A minibinder against a PadR family transcriptional regulator, followed variant by variant

The target was a PadR family transcriptional regulator from Micrococcales, possibly a single domain of it, and the binder was a designed minibinder of 80 residues.

Target sequence: MSSIRVFILSSLAEKGPMHGYQLRLIAERGHMQNWTDITPGAIYGALKRLLRDGLVREVRNEREGGRPERQIVELTVEGREELDALVTEAATAFRLPPDPFDLILARPTAEMQSNFESVLRQRSELVSAEAAIYEARIRDLGPALTDFERLAMSHKLIKIQAELSFLVQTLDALPQILKRAQSPINDRTTSVIDQ

Starting binder sequence: MTKEERKKLKKIKYELLKILAKLLKKKQNKKIQKKIEKAIELFVKFKNLLDDEDGSFEDAIKVAEKIIKLLAEIIKEQKK

Here is the predicted structure of the unmutated complex.
Amino acid sequence: MSSIRVFILSSLAEKGPMHGYQLRLIAERGHMQNWTDITPGAIYGALKRLLRDGLVREVRNEREGGRPERQIVELTVEGREELDALVTEAATAFRLPPDPFDLILARPTAEMQSNFESVLRQRSELVSAEAAIYEARIRDLGPALTDFERLAMSHKLIKIQAELSFLVQTLDALPQILKRAQSPINDRTTSVIDQ
Amino acid sequence: MTKEERKKLKKIKYELLKILAKLLKKKQNKKIQKKIEKAIELFVKFKNLLDDEDGSFEDAIKVAEKIIKLLAEIIKEQKK
Repeated sequence: MSSIRVFILSSLAEKGPMHGYQLRLIAERGHMQNWTDITPGAIYGALKRLLRDGLVREVRNEREGGRPERQIVELTVEGREELDALVTEAATAFRLPPDPFDLILARPTAEMQSNFESVLRQRSELVSAEAAIYEARIRDLGPALTDFERLAMSHKLIKIQAELSFLVQTLDALPQILKRAQSPINDRTTSVIDQ
Repeated sequence: MTKEERKKLKKIKYELLKILAKLLKKKQNKKIQKKIEKAIELFVKFKNLLDDEDGSFEDAIKVAEKIIKLLAEIIKEQKK
């Protein structure tokens, strides 16, 4: 949920107090779903949490009482401090999220080894399709994007292309990889079981 | 949404992804190209609904149905 917190807090910091529905409209019109995991539907739940945590406060909304989309909300001092901390964390803490595929690569079962080429080819096809669709999206949105939005989308495209590059290179080398994998040094289960 | 509902949506996502990627490999006339652009926009919305912990199965199905309708229109237009 860090991305949606940054979005809400930064929008309030930059544009001042606004209705919850305006935050949703900014997310929809800014095309941010193309480079973040934020959905417009998640805005109200996150806003409710930020209100509860004191990072955002209600300015005035007696007429519609209790509906987050109709409340005018503003950033608190604590909310500004949280925003600054989140920005620093995003800028300085590089993370590679866990990927279950890494276990498949590092520890394939015997059945998996016999199907390894097929698994990699299927994944390569899917990742290639993802890259093609994302590239088409960038072209379709191109004139409507700011330079910073283009930078964010380029960053995501490069990640997709890196996954594809890995798969292509691995498929090209796969006969040699599988041939070497039959050597005794790769059969660690023999030494553990004998103990 | 339930684990089974999510599994069904992932299968739909996979099939739609393959179809859209194939359409992007071919040069299309302007009418078909506009439909493809709309279908991709809806596909991004569909993926985001699927990835959302609180995503609605009903909303995702409605978006998928819109994509399928556009694909059917594209096929019909290609046969002219």

Everything described here, structures and outcomes alike, was computed by prediction rather than measured, and real binding may differ.

The site on the target was mostly helical. One helical stretch, from Gln122 to Asp140, offered a greasy strip made of Leu126, Ala129, Ala132, Ile133 and Ala136, bordered by charged residues: Glu125, Glu130, Arg137 and Asp140. A second patch, more polar, was formed by Gln33, Asn34, Thr39, Pro40 and Gly41. In the starting design, the binder's helix 1 laid Leu17, Leu20, Ala21 and Leu24 along the greasy strip. Its helix 2 placed Ile40, Glu41 and Phe43 over the same target helix and reached toward the second patch with Val44 and Asn48. This starting design was the first reference, and each variant was compared with the best design so far.

The first variant carried three mutations: Leu17 to Val, Asn48 to Tyr and Asp52 to His. Leu17, on helix 1, lay against target Leu126, Ala129, Glu130 and Ile133. Asn48, on helix 2, hydrogen-bonded to target Gln33, and Asp52, in the loop after it, hydrogen-bonded to target Thr39. Now, when it came to these three mutations together, predicted binding to the target stayed about where it was, so the reference was kept. Val17 lost the contact with Glu130, while Tyr48 spread over Gln33, Asp37, Ile38 and Thr39, and His52 moved to Asp37. The shorter side chain at 17 may have offset the new contacts, but the three effects cannot be separated.

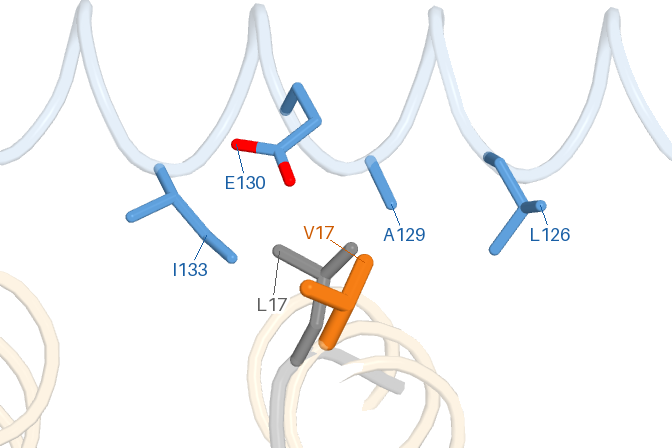
Close-up of Leu17 to Val, with the old side chain in gray, the new one in orange and target residues Leu126, Ala129, Glu130 and Ile133 in blue. Only one of the repeated predictions is pictured each time, with dashes for its possible hydrogen bonds; the text follows the consensus of the predictions, so the two can differ.

The next variant combined Leu20 to Gln, Glu37 to Arg and Val44 to Tyr. Leu20 sat on helix 1 against target Ile133. Glu37, on helix 2, lay next to target Asp140, where two negative charges faced each other. Val44, also on helix 2, touched only target Gln33. Predicted outcome for the trio: no real change in affinity, and the reference stood. Gln20 still met Ile133 and Arg37 still lay against Asp140, though no salt bridge formed. Tyr44 reached a new group, Ile133, Tyr134 and Arg137. A polar side chain facing Ile133 at position 20 may have cancelled a gain elsewhere, but the bundle does not show which mutation did what.

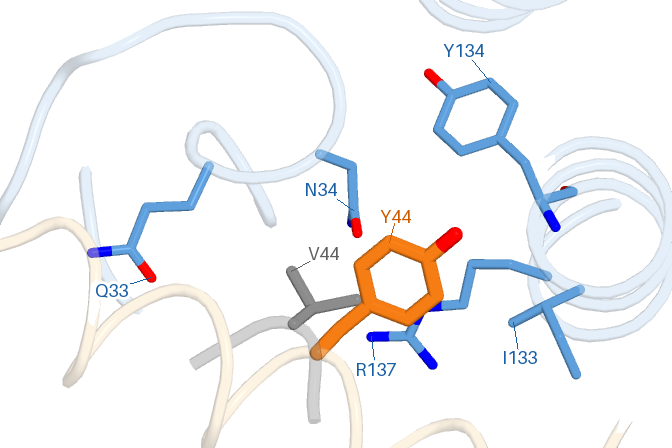
Close-up of Val44 to Tyr, with target residues Gln33, Asn34, Ile133, Tyr134 and Arg137.

A single mutation followed, Leu24 to Ile. Leu24 was on helix 1, against target Ile133 and Ala136, and the change kept the side chain's size and greasiness while moving its branch point. With this mutation, affinity for the target was predicted to stay put, and the reference did not change. Ile24 kept both contacts, which fits the small chemical difference. Val44, Asn48 and Asp52 lost contacts with the second patch, with no clear cost to the prediction.

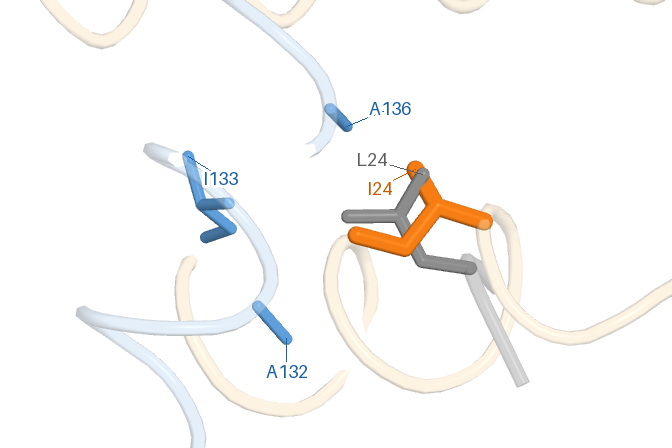
Close-up of Leu24 to Ile, with target residues Ala132, Ile133 and Ala136.

Next came Val44 to Phe, alone. Val44 still had only target Gln33 for company. With Phe44 in place, binding to the target was predicted to be stronger than for the reference, and this variant became the new reference. Phe44 lay against Ile133, Tyr134 and Arg137, the same three residues Tyr44 had met. The likely reason is that a large aromatic ring covers more of this mixed greasy and aromatic surface than a small valine can.

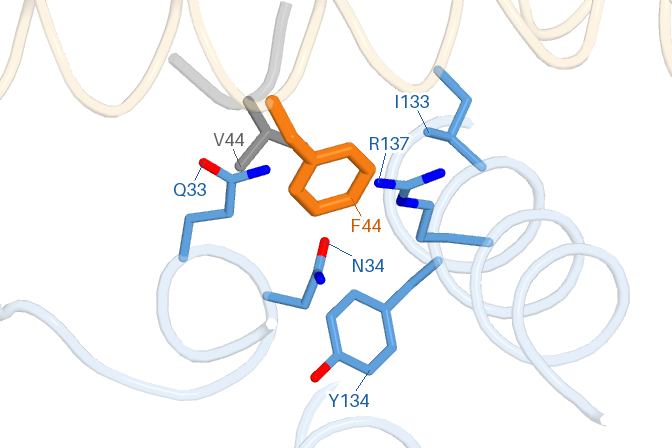
Close-up of Val44 to Phe, with target residues Gln33, Asn34, Ile133, Tyr134 and Arg137.

On that background, a variant took Leu20 to Phe, Glu41 to Gln and Lys47 to Ile. Leu20 touched target Ile133, Glu41 lay along target Arg137, and Lys47, on helix 2, formed a salt bridge with target Glu130. Under these three mutations, predicted binding to the target was worse, and the reference was kept. Phe20 still met Ile133 and Gln41 gained a hydrogen bond to Asp140, but Ile47 touched nothing lasting. Leu17 and Ala21 also lost contacts on helix 1. Loss of the charge pair with Glu130 probably contributed, though the bulkier residue at 20 may have too.

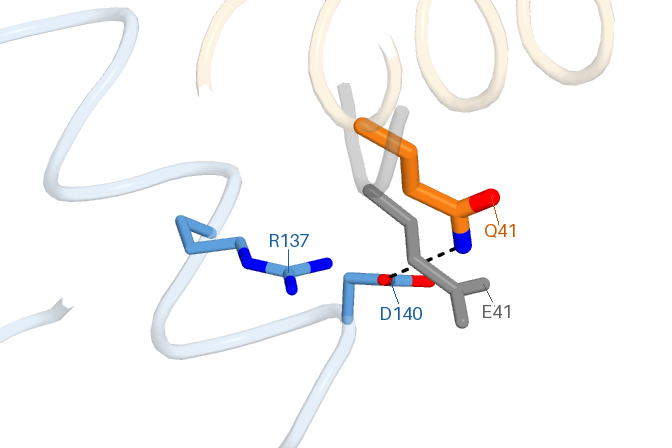
Close-up of Glu41 to Gln, with target residues Arg137 and Asp140.

Glu37 was then changed to Asn on its own. As before, Glu37 sat beside target Asp140, negative against negative. Now, when it came to this mutation, predicted binding to the target got better, and the variant became the reference. Asn37 stayed against Asp140 and hydrogen-bonded to it. Removing a repulsion between like charges, and replacing it with a neutral polar partner, is the likely explanation.

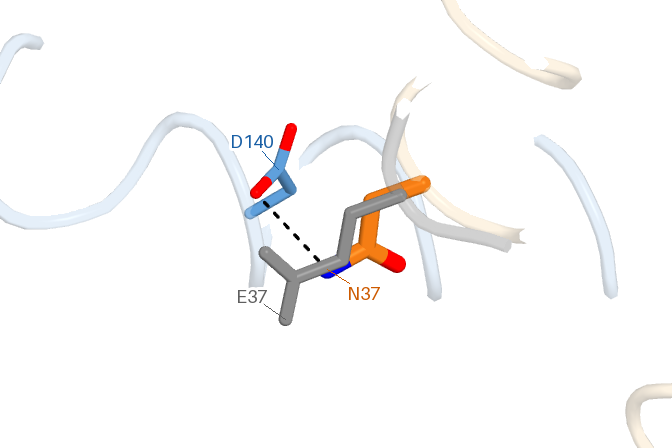
Close-up of Glu37 to Asn, with target residue Asp140.

Lys25 to Arg was the next mutation, on helix 1, at a position with no lasting contact with the target. Predicted outcome: no real change in affinity, so the reference stayed. Arg25 found no lasting contact either. Since both side chains are positively charged and neither reached the target, a neutral result is unsurprising.

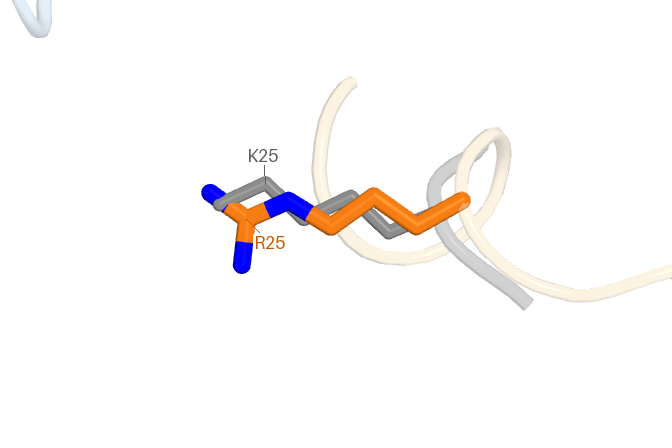
Close-up of Lys25 to Arg, with no target residue close enough to be drawn.

Asp51 to Asn followed, near the end of helix 2, again at a position without lasting target contact. With this mutation, affinity was expected to stay about the same, and the reference was unchanged. Asn51 made no contact, so losing the negative charge here seems to have mattered little.

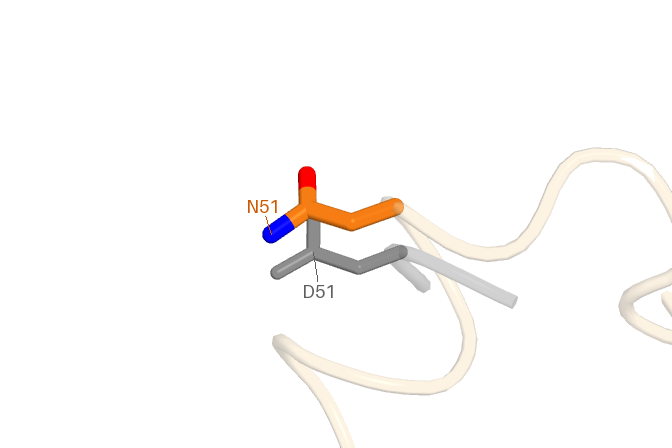
Close-up of Asp51 to Asn, with no target residue close enough to be drawn.

Ile40 to Tyr was then tried alone. Ile40, on helix 2, lay against target Ile133 and Arg137, near the middle of the interface. With Tyr40 in place, binding to the target was predicted to be far weaker than for the reference, which was therefore kept. Tyr40 held on to Ile133 and reached Ala136 but left Arg137, which Glu41 now met in a salt bridge. On helix 1, Leu17 and Leu20 both lost Ile133. The larger, more polar side chain probably fitted poorly here and disturbed its greasy neighbours.

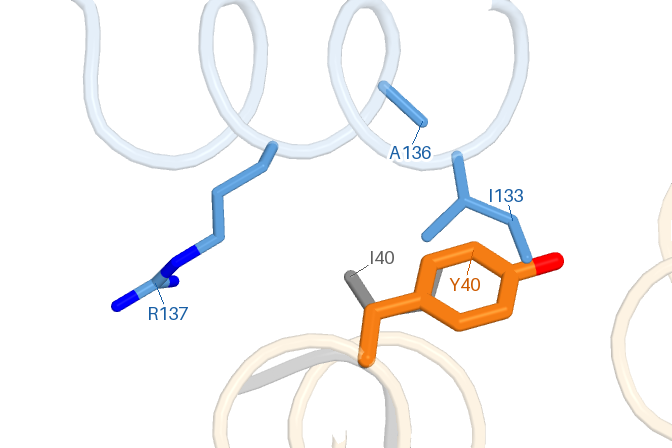
Close-up of Ile40 to Tyr, with target residues Ile133, Ala136 and Arg137.

The following variant joined Ala21 to Gly, Phe43 to Tyr and Asn48 to Met. Ala21, on helix 1, rested on target Ala129. Phe43, on helix 2, covered target Ile133, and Asn48 hydrogen-bonded to target Gln33. Under this trio, predicted binding to the target was better, and the variant became the reference. Gly21 kept only a faint contact with Ala129, Tyr43 still covered Ile133, and Met48 gave up the hydrogen bond to lie against Pro40. Asp52 also hydrogen-bonded to the backbone of Gly41. Greasy Met48 against Pro40 is a plausible source of the gain, but the three mutations were not tested apart.

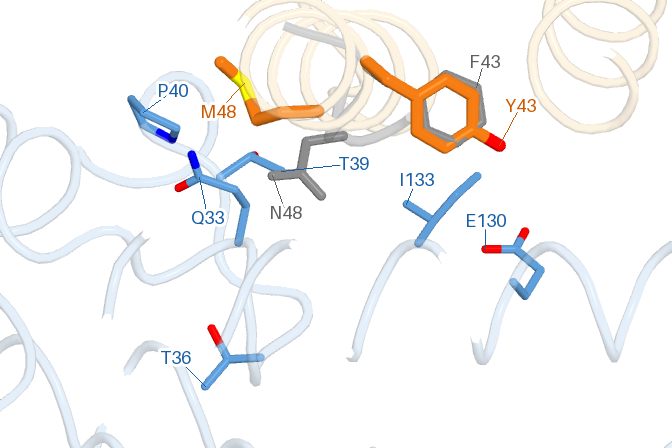
Close-up of Asn48 to Met and Phe43 to Tyr, with target residues Gln33, Thr36, Thr39, Pro40, Glu130 and Ile133.

Leu24 to Ile was tried again, now on the improved background, where Leu24 touched target Ala132, Ile133 and Ala136. Now, when it came to this mutation, predicted binding to the target got worse, and the reference was kept. Ile24 touched the same three residues, so the contacts do not explain the drop. The same swap had been neutral on the starting design, which suggests that its cost depends on the surrounding residues.

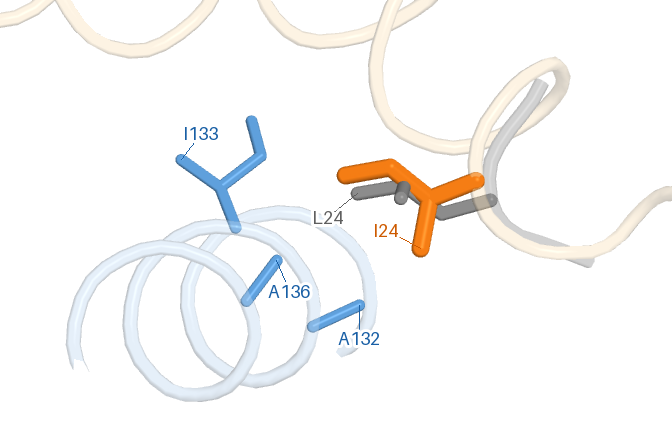
Close-up of Leu24 to Ile on the later background, with target residues Ala132, Ile133 and Ala136.

Another trio came next: Leu17 to Ala, Lys18 to Ile and Asn37 to Ser. Leu17 lay against target Leu126, Ala129 and Glu130, its neighbour Lys18 rested on target Leu126, and Asn37 held its hydrogen bond to target Asp140. Predicted outcome: a gain of affinity, and the variant became the reference. Ala17 made only light contact with the strip, while Ile18 covered both Glu125 and Leu126. Ser37 kept the hydrogen bond to Asp140, and Tyr43 gained one to Glu130. Greasy Ile18 against Leu126 may have made up for the smaller residue at 17, though no single mutation can be credited.

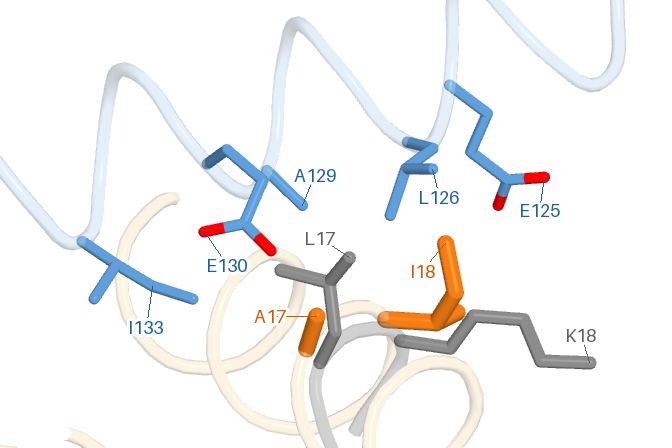
Close-up of Leu17 to Ala and Lys18 to Ile, with target residues Glu125, Leu126, Ala129, Glu130 and Ile133.

The next variant put Leu24 to Ile together with Lys25 to Arg and Ile40 to Leu. Leu24 touched target Ala132, Ile133 and Ala136, Lys25 had no lasting contact, and Ile40 lay against target Ile133 and Arg137. With these mutations, affinity for the target was predicted to decrease, and the reference stayed. Ile24 kept its contacts and Arg25 hydrogen-bonded to Ser128, but Leu40 exchanged Arg137 for Ala136, and Glu41 also lost Arg137. The weaker hold on Arg137 may have contributed, as may Ile24, which had already scored poorly alone on the preceding background.

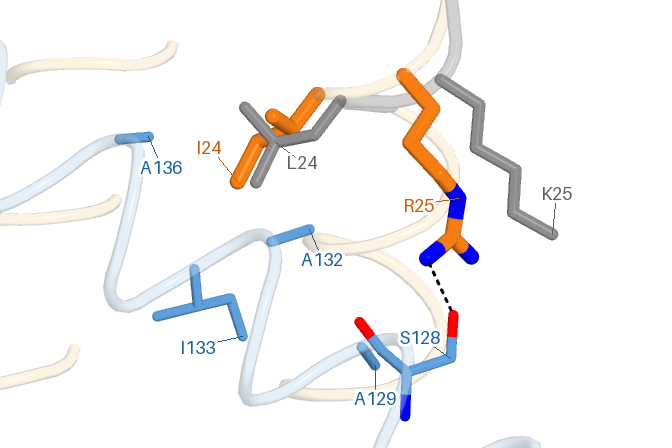
Close-up of Leu24 to Ile and Lys25 to Arg, with target residues Ser128, Ala129, Ala132, Ile133 and Ala136.

Lys22 to Ile, Leu24 to Ile and Tyr43 to Leu were then combined. Lys22, on helix 1, only grazed target Glu125. Leu24 was placed as before, and Tyr43 lay against target Glu130 and Ile133 with a hydrogen bond to Glu130. With the three in place, binding to the target was predicted to be far weaker than for the reference, which was kept. Ile22 lost its contact, Ile24 lost Ala136, and Leu43 kept Ile133 but not Glu130. Tyr14 also lost its hydrogen bond to Gln122. Leucine cannot form the side-chain hydrogen bond that Tyr43 made, a likely part of the loss, but the shares are unknown.

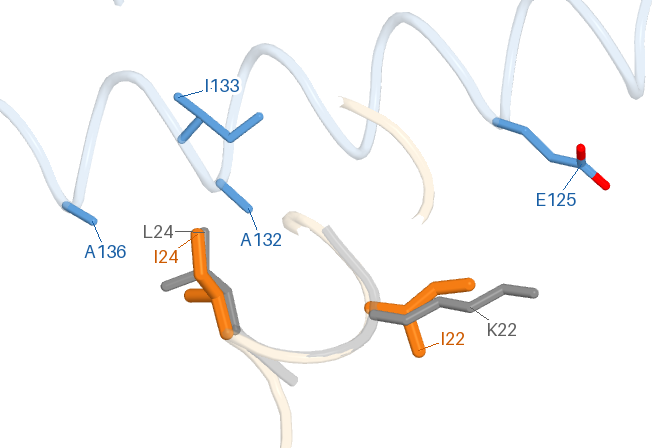
Close-up of Leu24 to Ile and Lys22 to Ile, with target residues Glu125, Ala132, Ile133 and Ala136.

A variant at the edge of the interface carried Lys30 to Glu, Glu53 to Pro and Asp54 to Ala. Lys30, at the start of helix 2, and Glu53, in the loop, had no lasting contact, and Asp54 only brushed target Gly41. Under these mutations, predicted binding to the target was essentially unaffected, and the reference stood. Glu30 remained free, Pro53 came lightly against Thr39 and Ala42, and Ala54 still brushed Gly41. With so little contact before or after, a neutral result is reasonable.

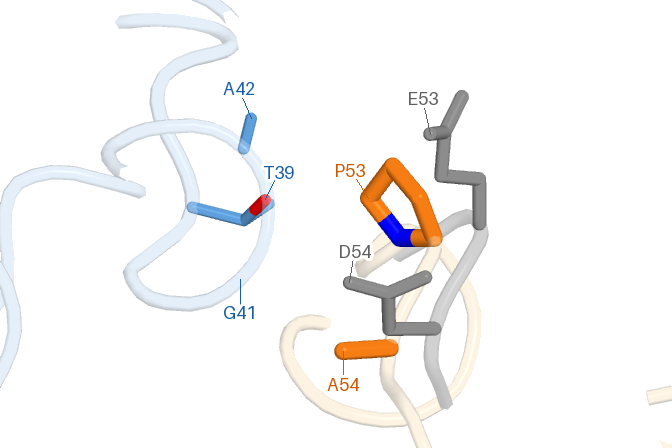
Close-up of Glu53 to Pro and Asp54 to Ala, with target residues Thr39, Gly41 and Ala42.

One more variant joined Ala17 to Gly, Lys22 to Arg and Leu24 to His, all on helix 1. Ala17 lightly met target Leu126, Ala129, Glu130 and Ile133, Lys22 grazed target Glu125, and Leu24 lay against target Ala132, Ile133 and Ala136. Now, when it came to this trio, predicted binding to the target got far worse, and the reference was kept. Arg22 formed a salt bridge with Glu125 and His24 hydrogen-bonded to Arg139, yet His24 lost Ile133, as did Ile40. Placing a polar ring on the greasy strip probably hurt, and the new polar contacts did not make up for it.

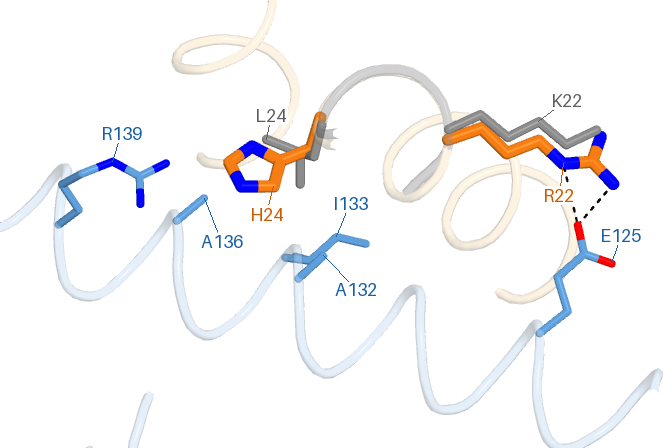
Close-up of Leu24 to His and Lys22 to Arg, with target residues Glu125, Ala132, Ile133, Ala136 and Arg139.

The best design overall was therefore the variant with Ala17, Ile18 and Ser37, which also carried the earlier Gly21, Tyr43, Phe44 and Met48. It was predicted to bind far better than the starting design.

Final binder sequence: MTKEERKKLKKIKYELAIILGKLLKKKQNKKIQKKISKAIELYFKFKMLLDDEDGSFEDAIKVAEKIIKLLAEIIKEQKK

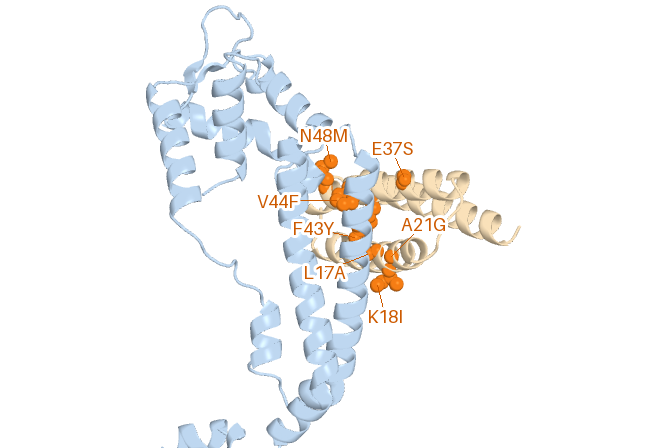
The whole final complex, with the target in pale blue, the binder in pale orange and the side chains that differ from the start as orange spheres.

What the predictions favored was a binder that covers the target's greasy strip closely and meets its charged border with matching polar groups. On helix 1, position 24 did best as leucine: isoleucine went from neutral to harmful as the design changed, and histidine appeared in a much weaker bundle. Leu20 served Ile133, and neither glutamine nor phenylalanine there came with a gain. Ile18 suited Leu126, although it was only tested alongside other mutations.

On helix 2, position 40 favored isoleucine, since tyrosine alone was strongly unfavorable. Position 44 wanted a large aromatic residue, with Phe44 the clearest single gain. Position 37, facing Asp140, favored a small neutral polar residue over a negative one, as Asn37 showed alone. Tyr43 and Met48 looked well matched to Glu130 and Pro40, but their evidence comes from bundles. The things to avoid were negative charge beside Asp140, polar groups or poorly fitting bulk against the strip, and effort spent on positions that do not reach the target, such as 51, where a swap changed little.